# Reading a Surface Antigen Interface, One Mutation at a Time

The target is a bacterial surface antigen, and the sequence shown may be only one of its domains. Every structure and every binding outcome below is computed; none has been measured.

Target sequence: MNDHQNEHPIHHDWRTDYSNRPYYGDLQREVPDIDYDRDLRSAYELGERERNLYGENARFEDSEPDLQTKWEEFKADSRLKWEHAKHAIKDAWDKI

Starting binder sequence: SNFMRGEDLRKLKKLKKEFVKDLNKILAAFKASGDTSEKNKELYEQMMFDAFFEVAGKVKEVTKESGDEELKKEYVRQNAKEFFKVKDKL

Co-folded model of the target and the binder:
């Protein structure tokens, strides 16, 4: 009610949107019982955070080695390997 | 490997304790600001992210000589879990 009236949200609502993303089926094949809080939350948050750090001119592909290292540190209990998590990270990086 | 494990473990436990303390200081500062706007929450989130990656670097340095990858991964994992636990209170 109160904070919802901001001019634009700072964070995309990945919790309600992740299962609609074009890469989701591949994630389900890797982790059949995929869970947002366990497996995906850290990926989306990392992508959003790192985009702000690298700036708008940085290309995701050029940042991948650093992002992969940070994923292995930040993933907590996620079951996604980098090859799958990177799609969620890039999605948040792109904010589309 | 046994000769270094005890020292690494002591240092890693200290790092985790200090990191959790730092996270809670950041949270307390957010609450003291009285500003619950999304822009202010993002500022304090960024501070918590900075603290997390700083401690991740220190964990890597603590285990560098021993090469104890399992202990490194375990404490990085534990610190990430503490990060989310405190950040959820923003």

## 1. F49E

Assess whether F49E, in the binder's helix 2, damages binding to the target.

It does; predicted binding suffers. F49 lies against target residues E45, R49 and F74. E49 keeps hold of target R49 and forms a salt bridge with it, but it loses F74 and brings its negative charge close to target E45. The likely reason is that one new charge pair doesn't repay the lost aromatic contact and the added repulsion. The starting design remains the best design so far.

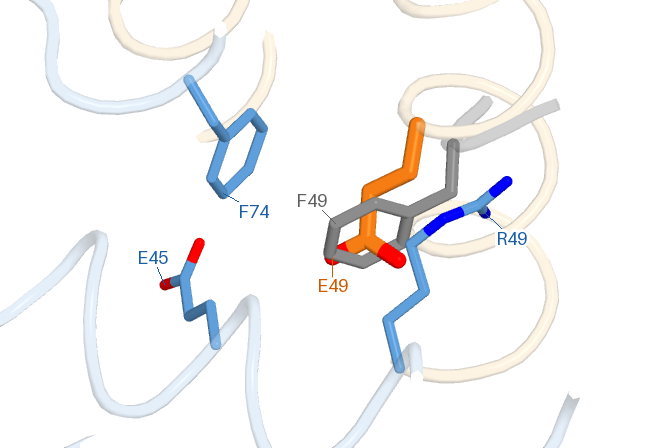
F49E, with the old side chain in gray, the new one in orange and target residues E45, R49 and F74 in blue. Here and below, any dashes link polar atoms that lie close in one sampled model; some don't hold up in repeat predictions, and the text doesn't count them.

## 2. F52Y

When comparing with the best design so far, could you tell me if the F52Y version has improved binding to the target?

No, predicted binding has declined, and by a large margin. F52, also in helix 2, rests on target E73 and F74. The tyrosine version yields no complex structure that can be trusted, so there are no reliable new contacts to compare. Tyrosine differs from phenylalanine only by a hydroxyl group, and nothing here shows why that should cost so much. The mutation is dropped.

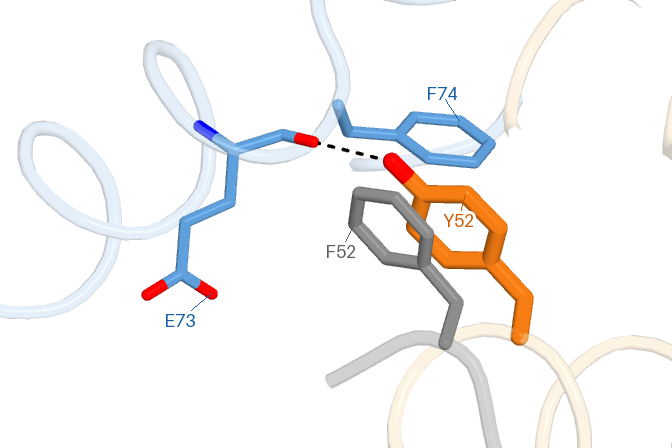
F52Y, shown beside target residues E73 and F74.

## 3. T36K

Would you expect T36K, in a loop of the binder, to help it engage the target?

No, engagement seems unaffected in the prediction. T36 has no lasting contact with the target, and neither does K36. The one gain is nearby, where the backbone of binder K39 forms an H-bond to target E7. A side chain that touches nothing before or after the change probably has little influence on binding. The mutation isn't carried forward.

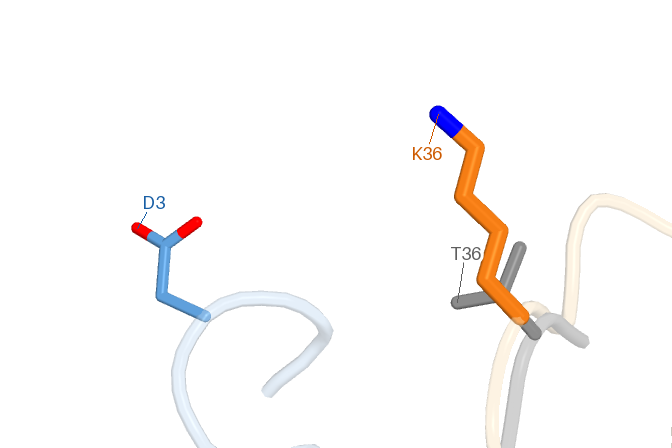
T36K, shown with target residue D3.

## 4. A80V

Would the binder bind better or worse after A80V, in helix 3?

Better, according to the prediction. A80 touches only target A76, while V80 reaches both A76 and F74. Elsewhere, binder E38 now meets target I10, R77 meets D77, and the backbone of Q46 forms an H-bond to R49. Valine is larger than alanine and still nonpolar, so it probably covers more of the target's nonpolar surface here. A80V is kept, and every later step builds on it.

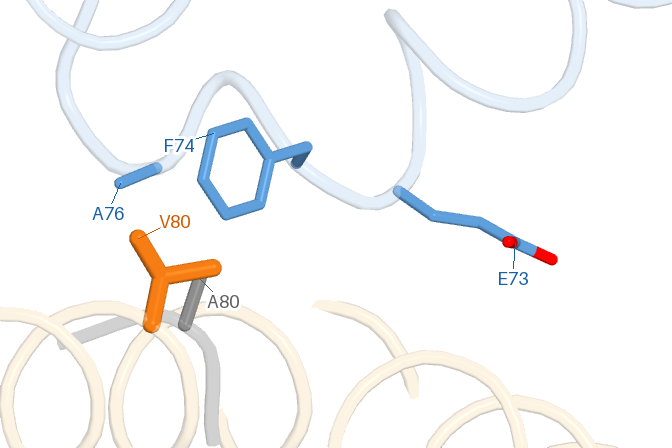
A80V, shown with target residues E73, F74 and A76.

## 5. F52Y, with V80 in place

Would you be able to tell me whether F52Y damages the interface between this binder and the target, now that V80 is present?

No, predicted binding likely holds, at about the same level. Y52 stays against target E73 and F74, and its side chain adds an H-bond to the backbone of E73. Against that, three contacts elsewhere disappear: binder E42 with target I10, V76 with E73, and R77 with A76. The gain and the losses may roughly cancel. The same mutation fares far worse in step 2, so its effect seems to depend on the surrounding design. F52 stays.

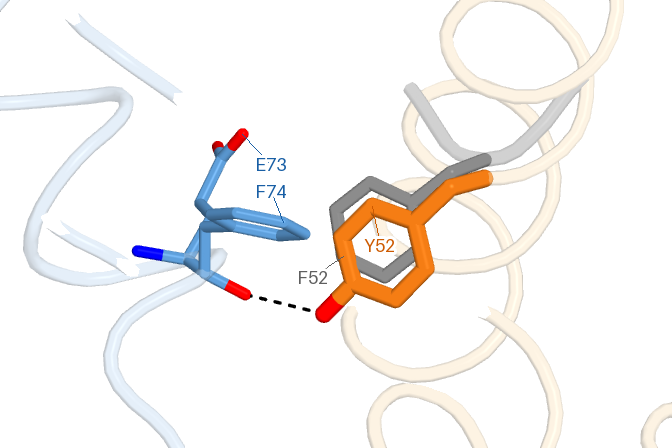
F52Y in the V80 design, shown with target residues E73 and F74.

## 6. F83L

State whether F83L, in helix 3, is favourable or unfavourable for binding.

Unfavourable, and strongly so in the prediction. Both F83 and L83 lie against target F74, so the list of direct contacts doesn't change. What disappears is a pair of H-bonds from binder Q46 to target R49, one from its backbone and one from its side chain. Leucine has no aromatic ring, so it is probably a poorer partner for F74. F83 stays.

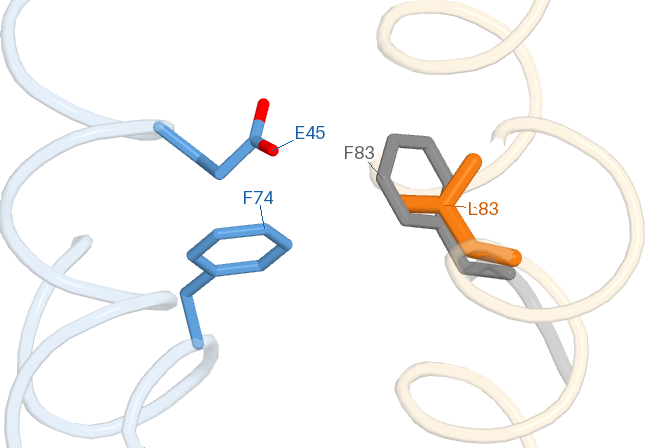
F83L, shown with target residues E45 and F74.

## 7. Q46K

Assess whether Q46K, in helix 2, damages binding to the target.

It does; binding is predicted to suffer badly. Q46 bonds to target R49 through both its backbone and its side chain. K46 has neither bond and makes only a faint contact with target L53. Binder E42 also loses its H-bond to target N52, and F84 loses its contact with S42. Lysine and arginine are both positively charged, so K46 is probably repelled by the very residue that Q46 holds. Q46 stays.

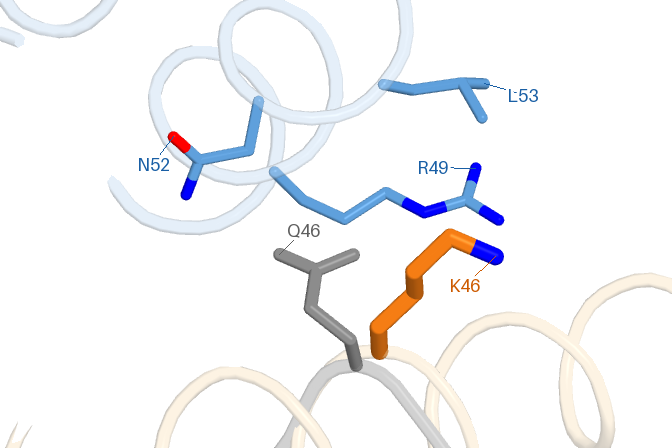
Q46K, shown with target residues R49, N52 and L53.

## 8. F52L

When set against the best design so far, does the F52L version show improved binding to the target?

No, predicted binding has declined, again by a large margin. L52 still touches target F74 but loses E73. Binder K60 gains a salt bridge with E73, yet both Q46 bonds to target R49 vanish, as does the E42 bond to N52. Leucine is smaller than phenylalanine and lacks its ring, which probably leaves this spot less well filled. Tyrosine, which keeps the ring, holds level in this same V80 design. F52 stays.

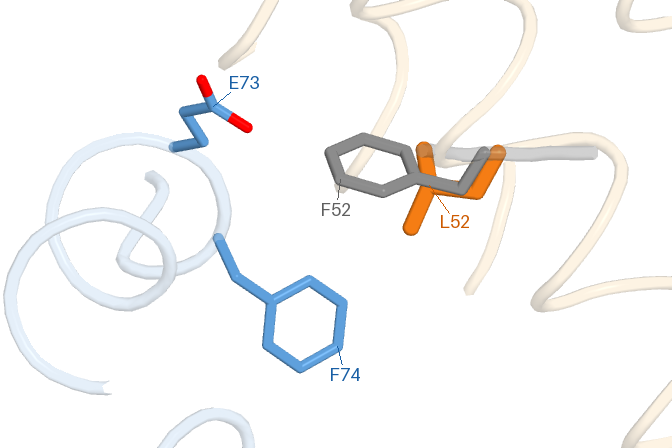
F52L, shown with target residues E73 and F74.

## 9. E38F

Would you expect E38F, in helix 2, to help this binder engage the target?

No, it should hinder engagement, the prediction says. This is a case where more contact doesn't mean better binding. E38 touches only target I10, while F38 spreads over H8, P9 and I10, and binder F53 gains a contact with R49. Meanwhile both Q46 bonds to target R49 are lost. Losing those polar bonds may outweigh the added nonpolar contact. E38 stays.

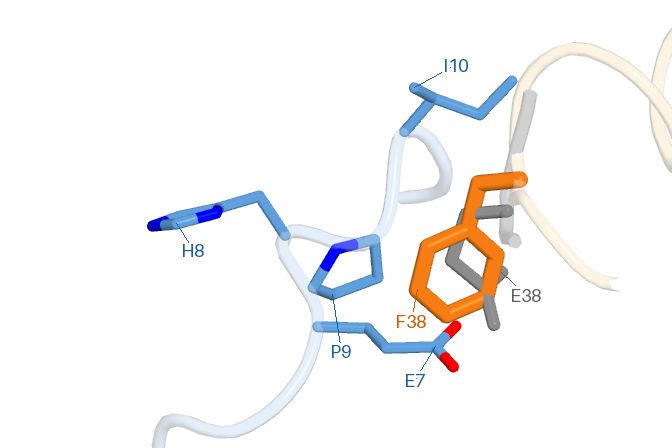
E38F, shown with target residues E7, H8, P9 and I10.

## 10. F49Q

Would the binder bind better or worse after F49Q?

Worse, apparently, and the predicted drop is large. Q49 keeps only target R49, giving up E45 and F74. Binder F83 and K87 both move into contact with target E45, but binder E45 now sits near target E45, negative beside negative, and both Q46 bonds to R49 are gone. Glutamine is polar and has no ring, so it probably can't replace phenylalanine's contact with F74. Glutamate loses that same contact in step 1. F49 stays.

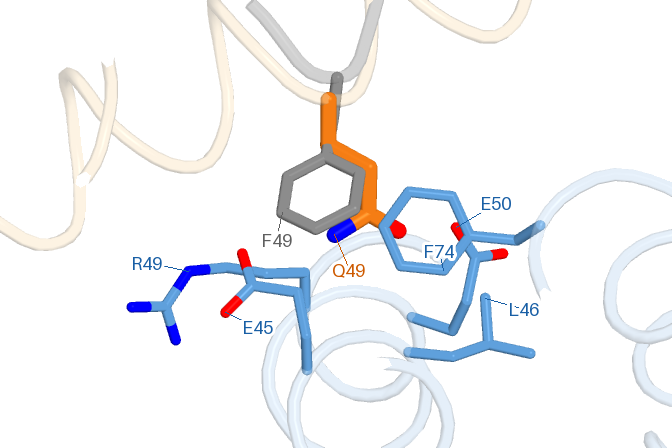
F49Q, shown with target residues E45, L46, R49, E50 and F74.

## 11. K81G

Would you be able to tell me whether K81G, in helix 3, damages the interface between this binder and the target?

Yes, predicted binding likely suffers. K81 forms a salt bridge with target D77. Glycine has no side chain to reach that far, and G81 makes no lasting contact at all. The backbone bond from Q46 to target R49 also goes. Losing the positive partner for D77 is the likeliest cause. K81 stays.

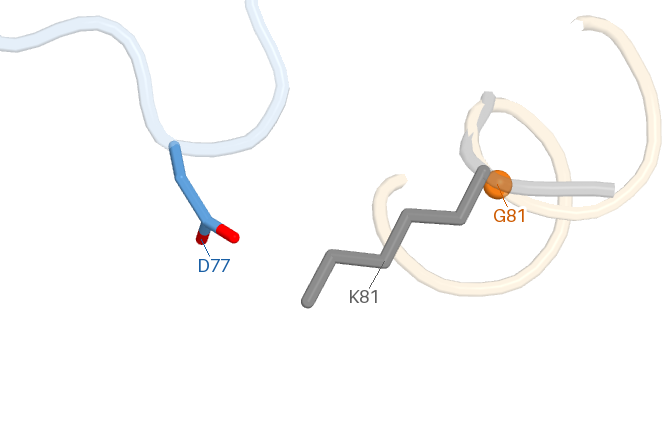
K81G, shown with target residue D77.

## 12. E38L

State whether E38L is favourable or unfavourable for binding.

Unfavourable, by prediction. L38 touches target P9 as well as I10, so once more a nonpolar side chain gains contact at this position without any benefit. The side chain of Q46 loses its bond to target R49, and F84 loses S42. As with E38F, the weakened Q46 link may explain the result, though the contacts don't settle it. E38 stays.

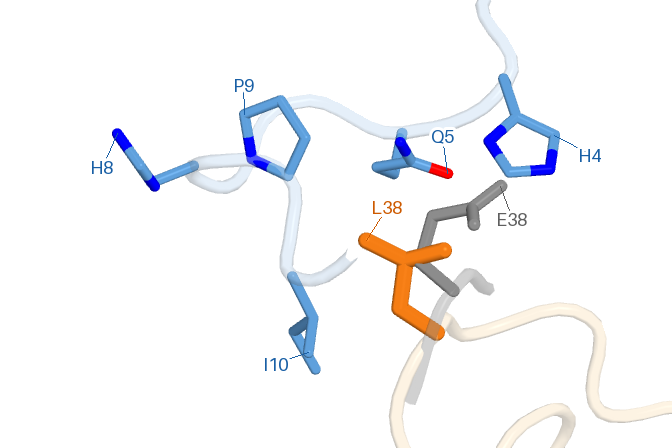
E38L, shown with target residues H4, Q5, H8, P9 and I10.

## 13. F84Y

Assess whether F84Y, in helix 3, damages binding to the target.

It does; predicted binding suffers heavily. F84 lies against target R41, S42, E45 and F74. In the tyrosine version the whole binder is placed differently, and Y84 instead meets R49, N52 and L53, with an H-bond to N52. The added hydroxyl is polar and may sit poorly in F84's original surroundings, but with the binder shifted this is only a guess. F84 stays.

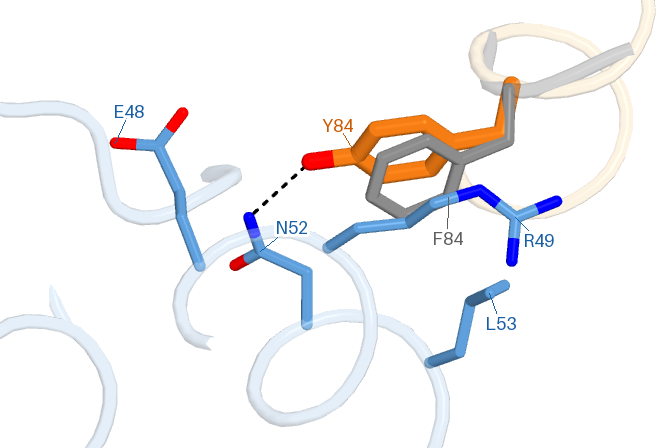
F84Y, with the old binder laid onto the new pose, beside target residues E48, R49, N52 and L53.

## 14. V76Y

When comparing with the best design so far, could you tell me if V76Y, in helix 3, has improved binding to the target?

Yes, predicted binding has improved. Both V76 and Y76 touch target E73, and the only listed change is a loss, F84's contact with S42. The contacts therefore don't explain the gain directly. Tyrosine is much larger than valine, so it may simply cover more of the surface around E73. V76Y is kept, and the best design so far now carries A80V and V76Y.

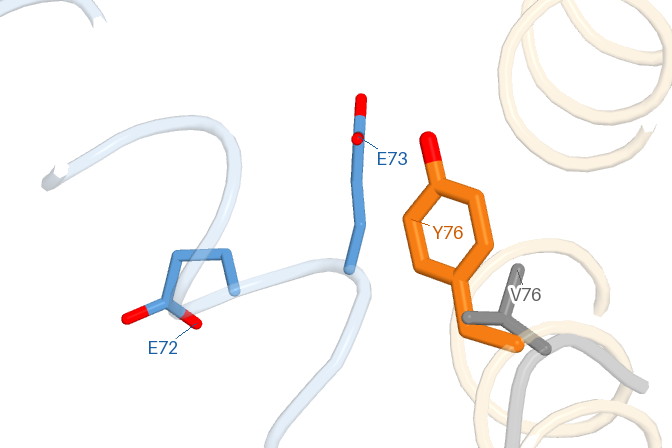
V76Y, shown with target residues E72 and E73.

## 15. R77D

Would you expect R77D, in helix 3, to help this binder engage the target?

No, it should hinder engagement severely, according to the prediction. R77 touches target A76 and D77. With aspartate there, no dependable complex structure emerges, so the new contacts can't be read. The charge offers a likely reason: a positive side chain beside target D77 becomes a negative one, turning attraction into repulsion. R77 stays.

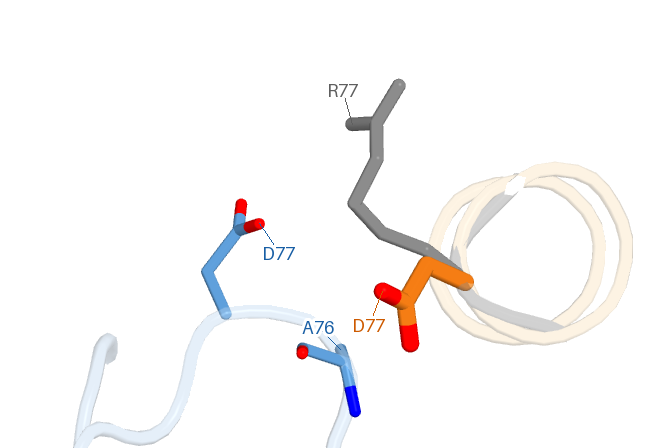
R77D, with the variant laid onto the earlier design's pose, beside target residues A76 and D77.

## 16. F49W

Would the binder bind better or worse after F49W?

Worse, and by a wide margin in the prediction. Tryptophan is aromatic, as phenylalanine is, yet the model no longer settles on a trustworthy complex. Its larger ring system may not fit among target E45, R49 and F74, although without a reliable structure this can't be checked. F49 stays.

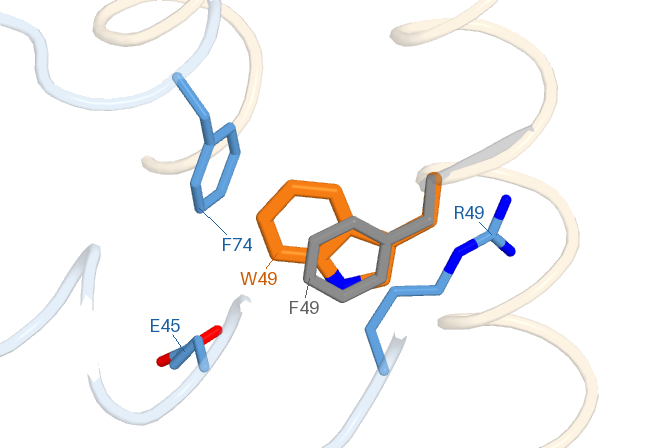
F49W, with the variant laid onto the earlier design's pose, beside target residues E45, R49 and F74.

## 17. A56H

Would you be able to tell me whether A56H, in helix 2, damages the interface between this binder and the target?

Yes, predicted binding likely suffers, and greatly. H56 keeps A56's contact with target E73 and adds an H-bond to it. However, binder F52 loses E73 and F53 loses L46. The bulkier histidine probably crowds out its aromatic neighbours, and one new bond doesn't make up for that. A56 stays.

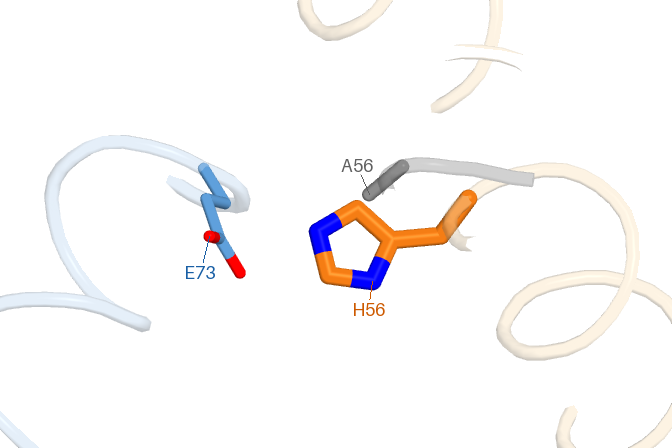
A56H, shown with target residue E73.

## The final design

The overall best is the starting binder with A80V and V76Y, and its predicted binding is far better than the start's.

Final binder sequence: SNFMRGEDLRKLKKLKKEFVKDLNKILAAFKASGDTSEKNKELYEQMMFDAFFEVAGKVKEVTKESGDEELKKEYYRQNVKEFFKVKDKL

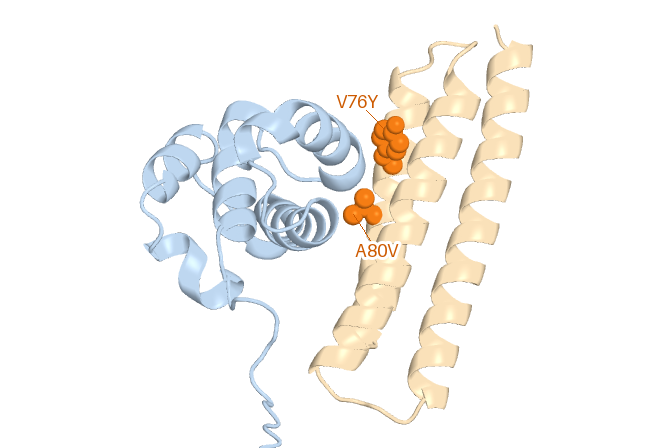
The whole final complex, with the target in pale blue, the binder in pale orange and the side chains that differ from the start as orange spheres.

## What this target wants from a binder

The predictions favor an aromatic cluster around target F74. Binder positions 49, 83 and 84 each do best as phenylalanine among the residues tried. Position 52 also needs a ring: leucine does far worse, while tyrosine gives mixed results depending on the design around it. F53 belongs to the same cluster but is never tested.

Around that cluster, charges should oppose the target's. Positive side chains at 77 and 81 suit target D77, and removing or reversing them is predicted to hurt. The final model also pairs binder D50 with target R49, K87 with E45 and D88 with R41, though no mutation tests these pairs. Q46 should stay able to bond with target R49, and a positive charge there looks especially poor.

Size matters position by position. Valine at 80 and tyrosine at 76 are favored over the smaller residues they replace, whereas position 56 favors small alanine over histidine. At position 38, glutamate is favored over phenylalanine and leucine, even though both touch more of the target.

The main things to avoid are polar replacements within the aromatic cluster, like charges facing each other, and bulk that displaces neighbouring side chains. A new contact or H-bond is a weak promise by itself; the predictions favor mutations that leave the rest of the interface intact.